The target was the Imm-5-like domain-containing protein: MPSKLKIKIVDNKKLRAELDELYEKMSQEDLAKWSLLLAKHILDIVCIDYNSVDEIVEGFNTNELWQAGKARMHDVRQASFKTHKLARECESEIKKTALRAVGQAVASGHMREHAMVASDYAVKTIGLINSNDADAITCERQWQLKELKKFCR

The starting binder was a nanobody, numbered sequentially along its chain: EVQLVESGGGVVQPGGSLRLSCAASGFTLSEATMYWYRQAAGIERELIASITINGKINYVDSVKGRFTISRDNSENTMYLQMNSLRAEDTGLYYCAAFTSDSSTNTENFYWGQGTLVTVSS

Predicted complex (target, then binder):
């Protein structure tokens, strides 16, 4: 069953459907690793130095500890709320959307569906930067799919 | 190996012009979304312009009407024409590329080294 699109975006529907099929086969731990990769990628593009932002460092570290069995799902959920608050307080729509992708990626340790929502917010960020150019959006989805495939054995 | 090399920076008076170049090697520039960033001293690096594979161009408000991004696919080079320069345009200018065509490479986002632009009288 394809995941529902939770936000309004301009997208490459074929690539999203292909990504969604692969996502359904993946463990929550692998989806968390993948979604943190997506979050770091989009933060680089929007020029947020995430190593200098305490809420983001905490979110990433907590999710990684959860992946290793060293933090609880509740801990990850609490860390994600701090990241979502950071996004709500951001004035730049581009940076705000990137921070929403981060919050969803951190939350993947709480519920696996957040990984797919993080991927959707990353595409929305690319769309905002590039005026919804279809090639830029396709490039992002192709990259997301390529990276997720690396977790397949 | 993917490389981006900026050039064309220098010292210019307010109101002057500079043309920056970003020469790409190790990938085909026309198959990437290309970006220009700048970083003033003590400030975070900011995205200022982009050009997509099909030539769609975007600028941030602070440079619209003064800066022009372009590319020459035969030279595998992107350009930034900067006109009506102001003191606040001073900083390091970086090009960057995002590609989707590297099936064996884990990195799809590449940075240049930066070229310094100084606007002073």
């Amino acid at each position: 069953m394809p995941s529902k699109l939770k936000i309004k975006i301009v997208d490459n529907k074929k690539l999203r459907a292909e990504l969604d099929e692969l996502y359904e086969k993946m463990s929550q731990e692998d989806l968390a690793k993948w979604s943190l990769l997506l979050a770091k990628h989009i933060l680089d593009i929007v020029c947020i130095d995430y190593n200098s932002v305490d809420e983001i460092v905490e979110g990433f570290n907590t999710n990684e500890l959860w992946q290793a069995g060293k933090a609880r799902m509740h801990d990850v959920r609490q860390a994600s709320f701090k990241t979502h608050k950071l996004a709500r307080e951001c004035e730049s729509e581009i940076k705000k959307t990137a921070l929403r992708a981060v919050g969803q990626a951190v939350a993947s340790g709480h519920m696996r569906e957040h990984a797919m929502v993080a991927s959707d917010y990353a595409v929305k960020t690319i769309g905002l930067i590039n005026s919804n150019d279809a090639d830029a959006i396709t490039c992002e989805r192709q990259w997301q799919l390529k990276e997720l495939k690396k977790f397949c054995r | 190996e993917v490389q981006l090399v900026e050039s064309g920076g220098g010292v210019v008076q307010p109101g002057g012009s500079l043309r920056l170049s970003c020469a790409a090697s190790g990938f085909t520039l026309s198959e990437a979304t290309m970006y220009w960033y700048r970083q003033a001293a003590g400030i975070e690096r900011e995205l200022i312009a982009s050009i997509t594979i099909n030539g769609k161009i975007n600028y941030v408000d602070s440079v619209k009407g003064r800066f022009t991004i372009s590319r020459d696919n035969s030279e595998n080079t992107m350009y930034l024409q900067m006109n009506s320069l102001r003191a606040e345009d001073t900083g390091l200018y970086y090009c960057a590329a995002f590609t989707s065509d590297s099936s064996t490479n884990t990195e799809n986002f590449y940075w240049g080294q930066g070229t310094l632009v100084t606007v002073s009288s």

All structures and effects described here were predicted by computation, and none was measured.

The first variant changed binder tyrosine 35 to leucine, isoleucine 53 to leucine and serine 102 to asparagine. Ile53 had rested against target Asp135, while Tyr35 had grazed target Ile129 and Asn130, and Ser102 target Lys146. Predicted affinity fell, and the starting design remained the running best. The complex could not be modelled reliably, leaving the cause open.

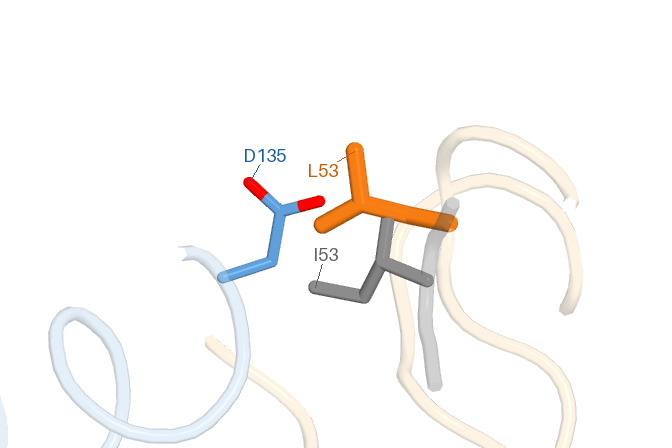
Binder isoleucine 53 to leucine beside target Asp135, with the old side chain gray, the new one orange and the target blue. The close-ups each come from a single predicted structure, whose polar contacts are dashed; the discussion ignores those that don't recur across predictions.

In the binder's CDR3 loop, asparagine 105 to glycine was paired with glutamate 107 to alanine. Asn105 had brushed target Lys146 and Lys150, and Glu107 had no stable partner. Predicted affinity rose sharply, and this variant became the running best. Ala107 nestled against target Cys139, Gln142 and Trp143, its backbone hydrogen-bonding to Lys146. Binder Thr106 also met that lysine, and binder Tyr35 bonded to target Asn130, although binder Ser100 and Asn108 lost some contacts. A small nonpolar side chain and a flexible glycine probably let the loop settle against the target helix, but their contributions were not separated.

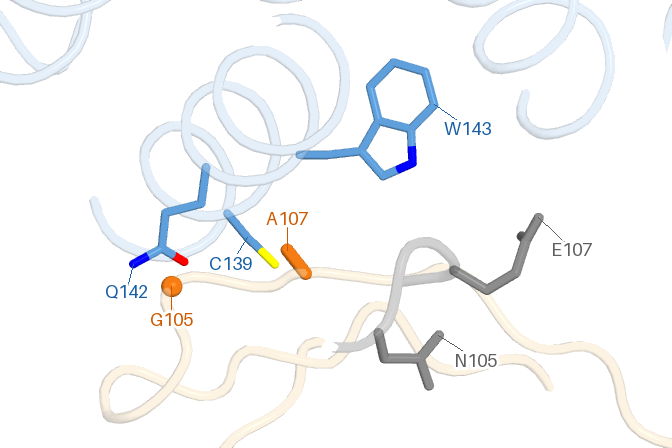
Binder glutamate 107 to alanine and asparagine 105 to glycine with target Cys139, Gln142 and Trp143, the old binder overlaid on the new pose.

Next came threonine 99 to valine and serine 100 to glycine. Binder Thr99 had only skimmed target Cys139, whereas Ser100 had hydrogen-bonded to target Gln142. The predicted effect was strongly negative. Neither new residue kept a steady contact, and the loss of the serine's bond, perhaps with a loosened loop, was a plausible cause.

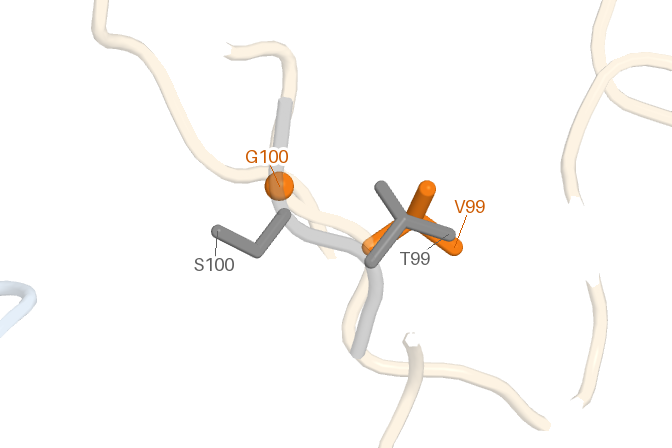
Binder serine 100 to glycine and threonine 99 to valine, with no target residue near enough to draw.

Another variant combined serine 50 to threonine, serine 100 to valine and asparagine 108 to isoleucine. The original residues had hydrogen-bonded to target Asn130, Gln142 and Lys146, respectively. It was expected to be a much weaker binder. No dependable pose emerged, but valine and isoleucine cannot form side-chain hydrogen bonds, which may have mattered.

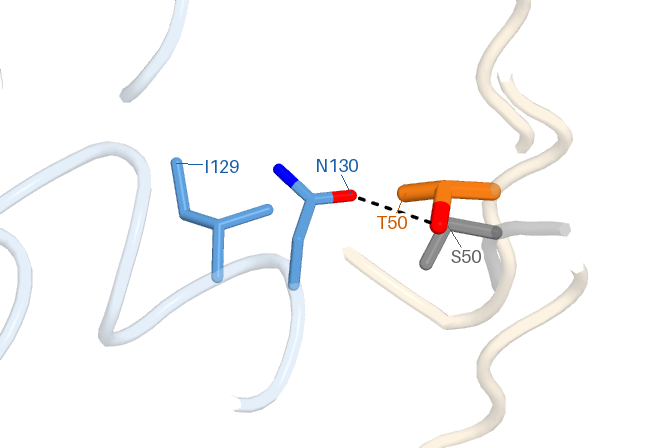
Binder serine 50 to threonine near target Ile129 and Asn130.

Tyrosine 35 to arginine was tested with isoleucine 53 to threonine and alanine 107 to valine. These positions had supplied the bond to target Asn130 and the packing against Asp135, Cys139, Gln142 and Trp143. Predicted affinity dropped steeply. The binder could not be placed with confidence, although a charged arginine may have been ill suited to a site beside the target's nonpolar Ile129.

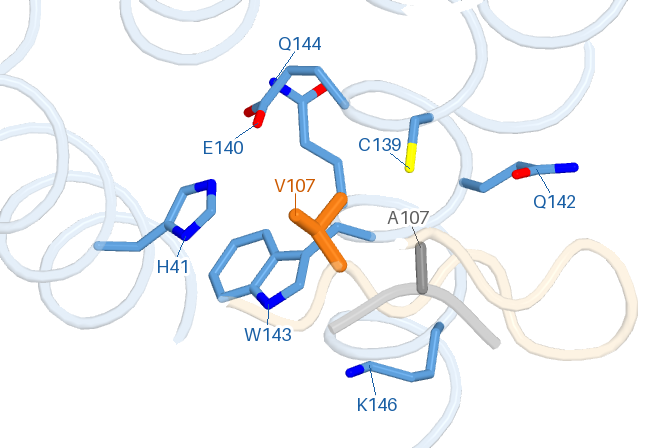
Binder alanine 107 to valine, overlaid on the earlier pose near target Cys139, Gln142, Trp143 and Lys146.

The following variant carried lysine 56 to asparagine, asparagine 58 to leucine and alanine 107 to tyrosine. Binder Lys56 and Asn58 had both hydrogen-bonded to target Ser131, and Ala107 had lain against the helix bearing target Trp143. A much weaker binder was predicted, with no trustworthy structure. Lost polar bonds or crowding by the large ring could each have contributed.

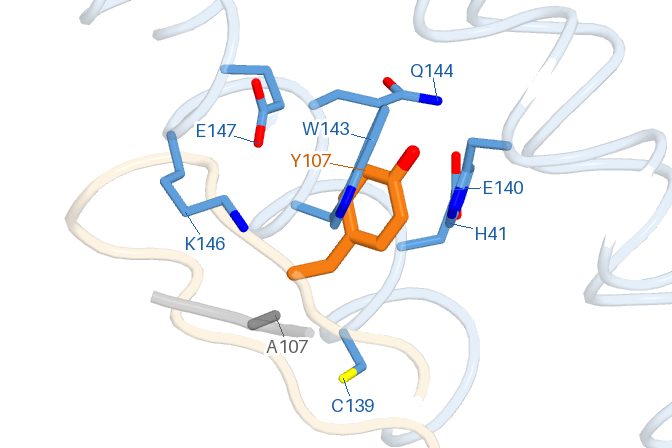
Binder alanine 107 to tyrosine, overlaid on the earlier pose near target Cys139, Trp143 and Lys146.

Tyrosine 35 to methionine, isoleucine 53 to glutamine and asparagine 54 to histidine replaced residues that had contacted target Asn130, Asp135 and Asp133, respectively. The predicted effect was large and negative. Binder Gln53 still lay against target Asp135, and His54 hydrogen-bonded to it, but binder Met35 made no lasting contact. This suggested, without isolating it, a cost to losing the tyrosine's reach and hydroxyl group.

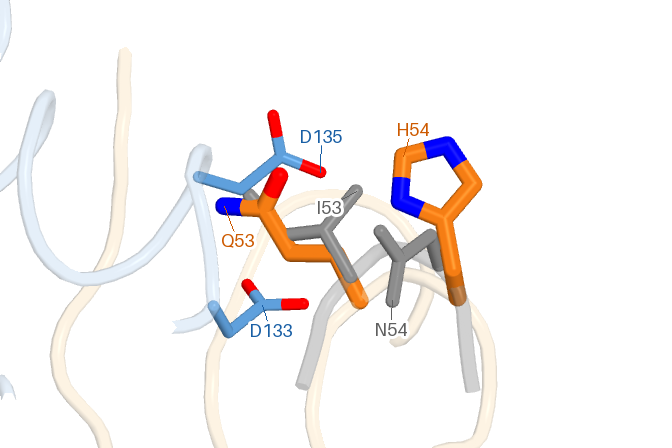
Binder asparagine 54 to histidine and isoleucine 53 to glutamine with target Asp133 and Asp135.

Within CDR3, phenylalanine 98 to lysine accompanied threonine 106 to tryptophan and asparagine 108 to tyrosine. Binder Phe98 had sat among target His41, Cys139, Glu140 and Trp143, while the other two had engaged target Lys146. Predicted affinity fell markedly. The pose was uncertain, but a flexible, charged lysine seemed a poor substitute for a ring in that partly aromatic pocket.

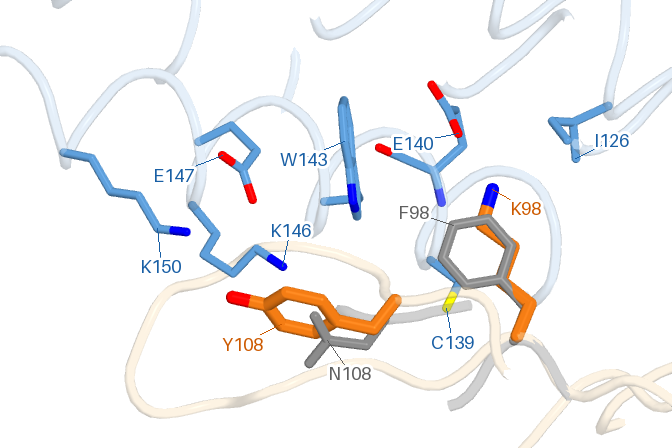
Binder phenylalanine 98 to lysine and asparagine 108 to tyrosine, overlaid on the earlier pose near target Glu140, Trp143 and Lys146.

Serine 50 to aspartate was then paired with glycine 105 to serine. Binder Ser50 had bonded to target Asn130, and Gly105 had lightly touched target Gln142. This variant was expected to bind far more weakly and yielded no reliable complex. Either a partly buried charge or reduced backbone freedom might have been responsible.

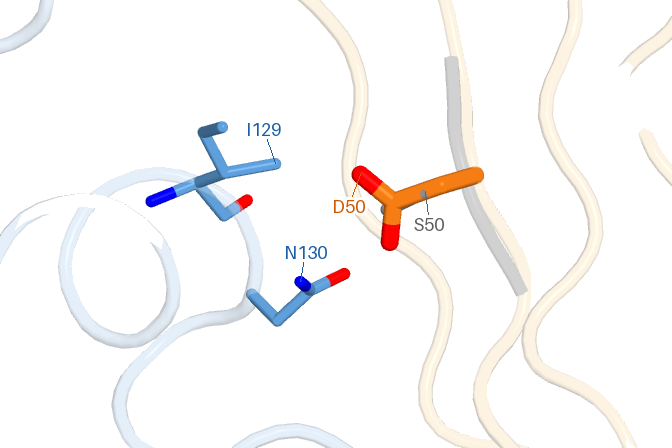
Binder serine 50 to aspartate, overlaid on the earlier pose beside target Ile129 and Asn130.

A further variant introduced threonine 33 to serine, tyrosine 35 to isoleucine and isoleucine 53 to arginine. Binder Thr33 had grazed target Asn130 and Ala136, Tyr35 had bonded to that asparagine, and Ile53 had met target Asp135. The predicted loss of affinity was large, and the new contacts could not be assigned. Every variant lacking Tyr35 had fared poorly, which pointed to that residue, though Ile53 had always changed with it.

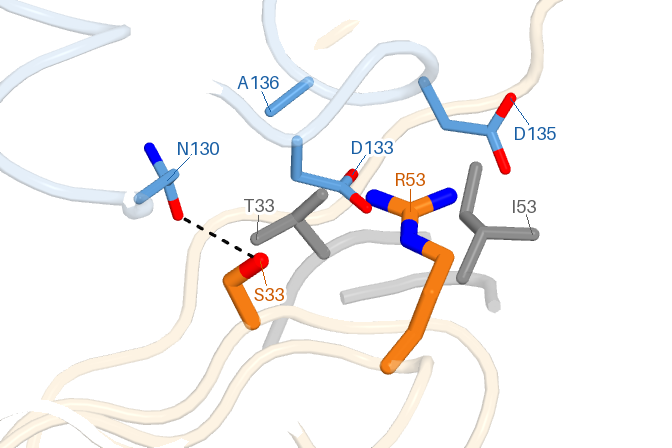
Binder isoleucine 53 to arginine and threonine 33 to serine with target Asn130, Asp133, Asp135 and Ala136.

Isoleucine 53 to histidine, asparagine 54 to glutamine and serine 100 to isoleucine altered the binder's partners for target Asp135, Asp133 and Gln142, respectively. The predicted effect was strongly negative. No convincing pose was found, but the result resembled those of the other variants that removed the Ser100 hydroxyl.

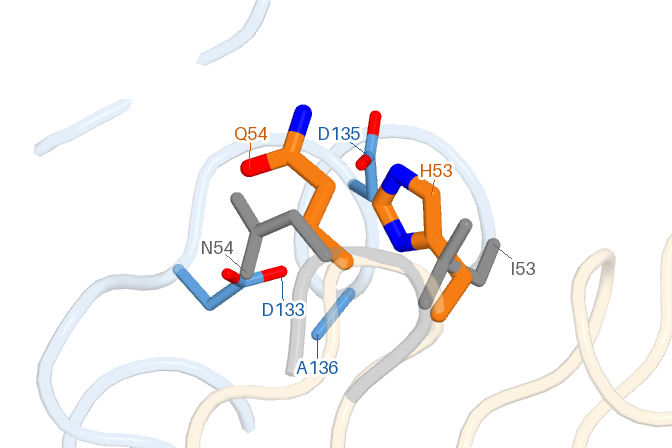
Binder asparagine 54 to glutamine and isoleucine 53 to histidine, overlaid on the earlier pose near target Asp133, Asp135 and Ala136.

Phenylalanine 98 to tyrosine was combined with alanine 107 to valine and asparagine 108 to glycine. Binder Phe98 and Ala107 had both touched target Cys139 and Trp143, and Asn108 had bonded to target Lys146. Predicted affinity was essentially unchanged, so the running best stood. Binder Tyr98 added hydrogen bonds to target His41 and Glu140, and Val107 fitted against the helix. These gains may have been offset by the bond lost at position 108 and by lost contacts with target Ile129 and Asn130.

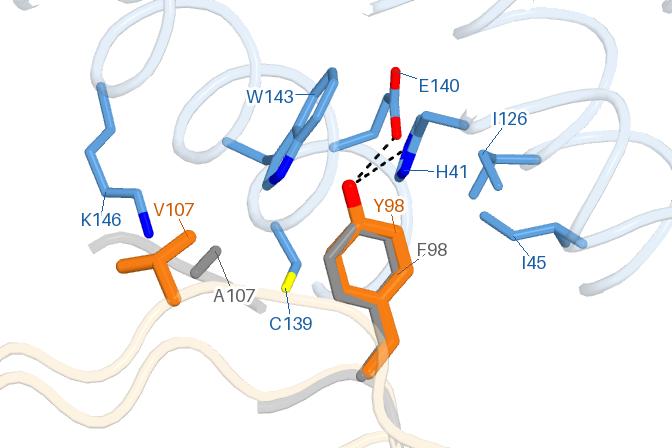
Binder phenylalanine 98 to tyrosine and alanine 107 to valine with target His41, Glu140, Trp143 and Lys146.

The next combination was asparagine 54 to arginine, phenylalanine 98 to tyrosine and asparagine 108 to aspartate. The asparagines had bonded to target Asp133 and Lys146, and the ring had filled the pocket beside target His41. This variant was expected to be a stronger binder and became the running best. Binder Arg54 formed a salt bridge with target Asp135, binder Asp108 formed another with target Lys146, and the new tyrosine bonded to target His41 and Glu140. Together, the complementary charges and added hydroxyl apparently outweighed some lost contact with target Asn130.

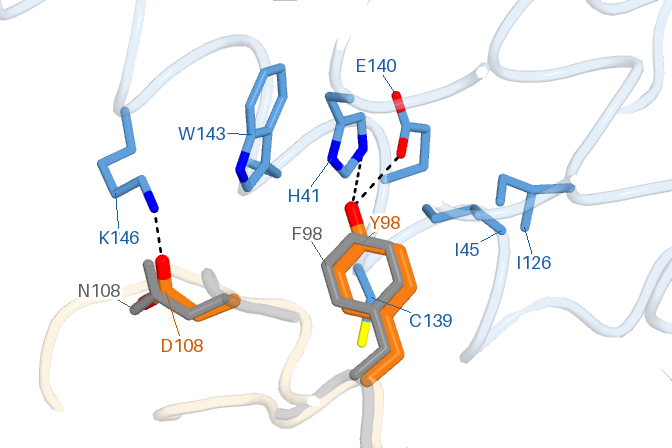
Binder phenylalanine 98 to tyrosine and asparagine 108 to aspartate with target His41, Glu140, Trp143 and Lys146.

On this background, threonine 33 to valine and isoleucine 53 to leucine were joined by tyrosine 98 to phenylalanine. Binder Thr33 had lain near target Ala136 and Ile53 against target Asp135, while Tyr98 had bonded within its pocket. The predicted effect was neutral, and the mutations were not retained. Binder Phe98 kept the ring's packing without its hydrogen bonds, and Leu53 preserved the old contact. Closer packing of binder Val33 on target Ala136, and of binder Ala107 on target Gln142 and Trp143, may have compensated.

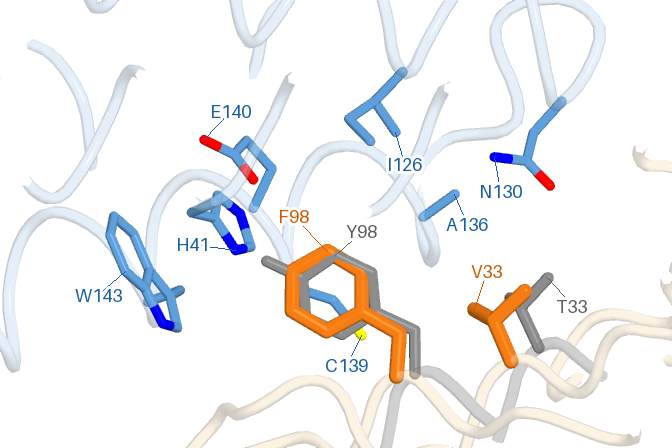
Binder tyrosine 98 to phenylalanine and threonine 33 to valine with target His41, Ala136, Glu140 and Trp143.

Lysine 56 to glutamate was tested with aspartate 108 to glutamine. Binder Lys56 had bonded to the backbone of target Ser131, and Asp108 had paired with target Lys146. Predicted affinity held roughly level, leaving the running best in place. Both new residues hydrogen-bonded to the same partners, and binder Ser50 and Thr52 regained contact with target Asn130. Polar contact at these positions thus seemed sufficient without a particular charge.

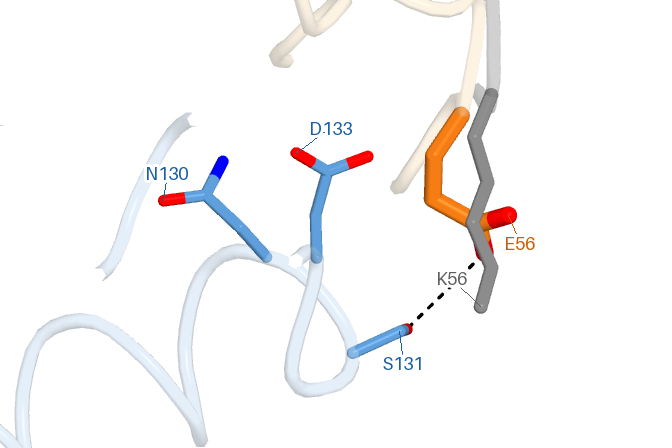
Binder lysine 56 to glutamate near target Asn130, Ser131 and Asp133.

Isoleucine 53 to methionine, asparagine 58 to tyrosine and tyrosine 98 to valine were made together. The first two positions had contacted target Asp135 and Ser131, and the third target His41, Cys139, Glu140 and Trp143. Predicted affinity fell heavily. Binder Met53 and Tyr58 stayed engaged, but Val98 reached only target Cys139, and bonds to target Ser131 and Asp44 disappeared. An underfilled pocket at position 98 was the likeliest explanation.

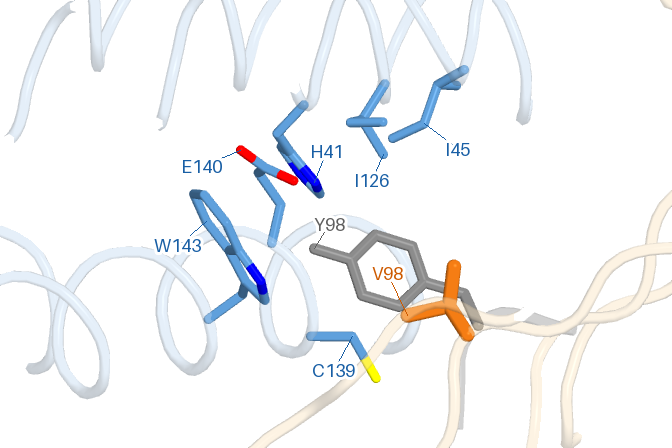
Binder tyrosine 98 to valine among target His41, Cys139, Glu140 and Trp143.

Arginine 54 to lysine was combined with isoleucine 57 to threonine and threonine 99 to valine. Binder Arg54 had paired with target Asp135, Ile57 had no steady partner, and Thr99 had skimmed target Cys139. The predicted effect was positive, and all three mutations were kept. Binder Lys54 maintained the salt bridge, while Thr57 and Val99 made no stable contact. Binder Ser50 and Asn58 recovered contacts with target Asn130, and binder Lys56 lost its bond to target Ser131. These shifts did not clearly explain the gain, although the tolerance of Val99 suggested that serine 100 to glycine had driven the earlier loss.

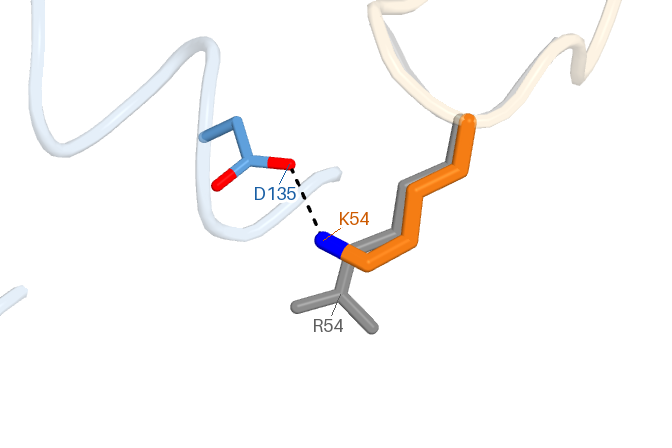
Binder arginine 54 to lysine beside target Asp135.

That variant was the best overall, with a confidently modelled interface and a predicted affinity far above that of the start: EVQLVESGGGVVQPGGSLRLSCAASGFTLSEATMYWYRQAAGIERELIASITIKGKTNYVDSVKGRFTISRDNSENTMYLQMNSLRAEDTGLYYCAAYVSDSSTGTADFYWGQGTLVTVSS

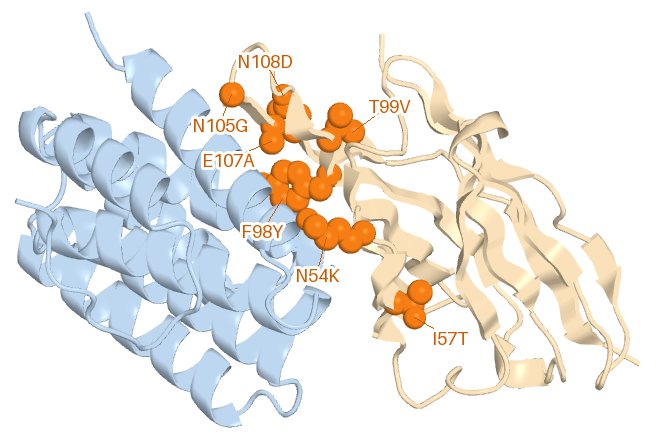
The whole final complex, with the target pale blue, the binder pale orange and side chains that differ from the start as orange spheres.

Taken together, the predictions favored a CDR3 fitted closely to the target helix spanning Cys139 to Lys146. This meant an aromatic ring at binder position 98, either tyrosine or phenylalanine, and serine at 100 to bond with target Gln142. It also meant glycine at 105 with a small nonpolar residue at 107, and an acidic or polar residue at 108 facing target Lys146. In CDR2, the favored designs set an aliphatic residue at 53 and a positive charge at 54 against target Asp135. Binder Tyr35, Ser50 and Asn58 supplied hydrogen bonds to target Asn130 and Ser131, while the unmutated binder residues Tyr37, Arg45, Leu47 and Phe109 covered target Ile45, Cys47 and Ile129.

The predictions disfavored variants that replaced binder Tyr35, Ser50 or Ser100, removed the ring at 98 or placed a large ring at 107. Because every variant carried several mutations, these preferences remained inferences from combinations.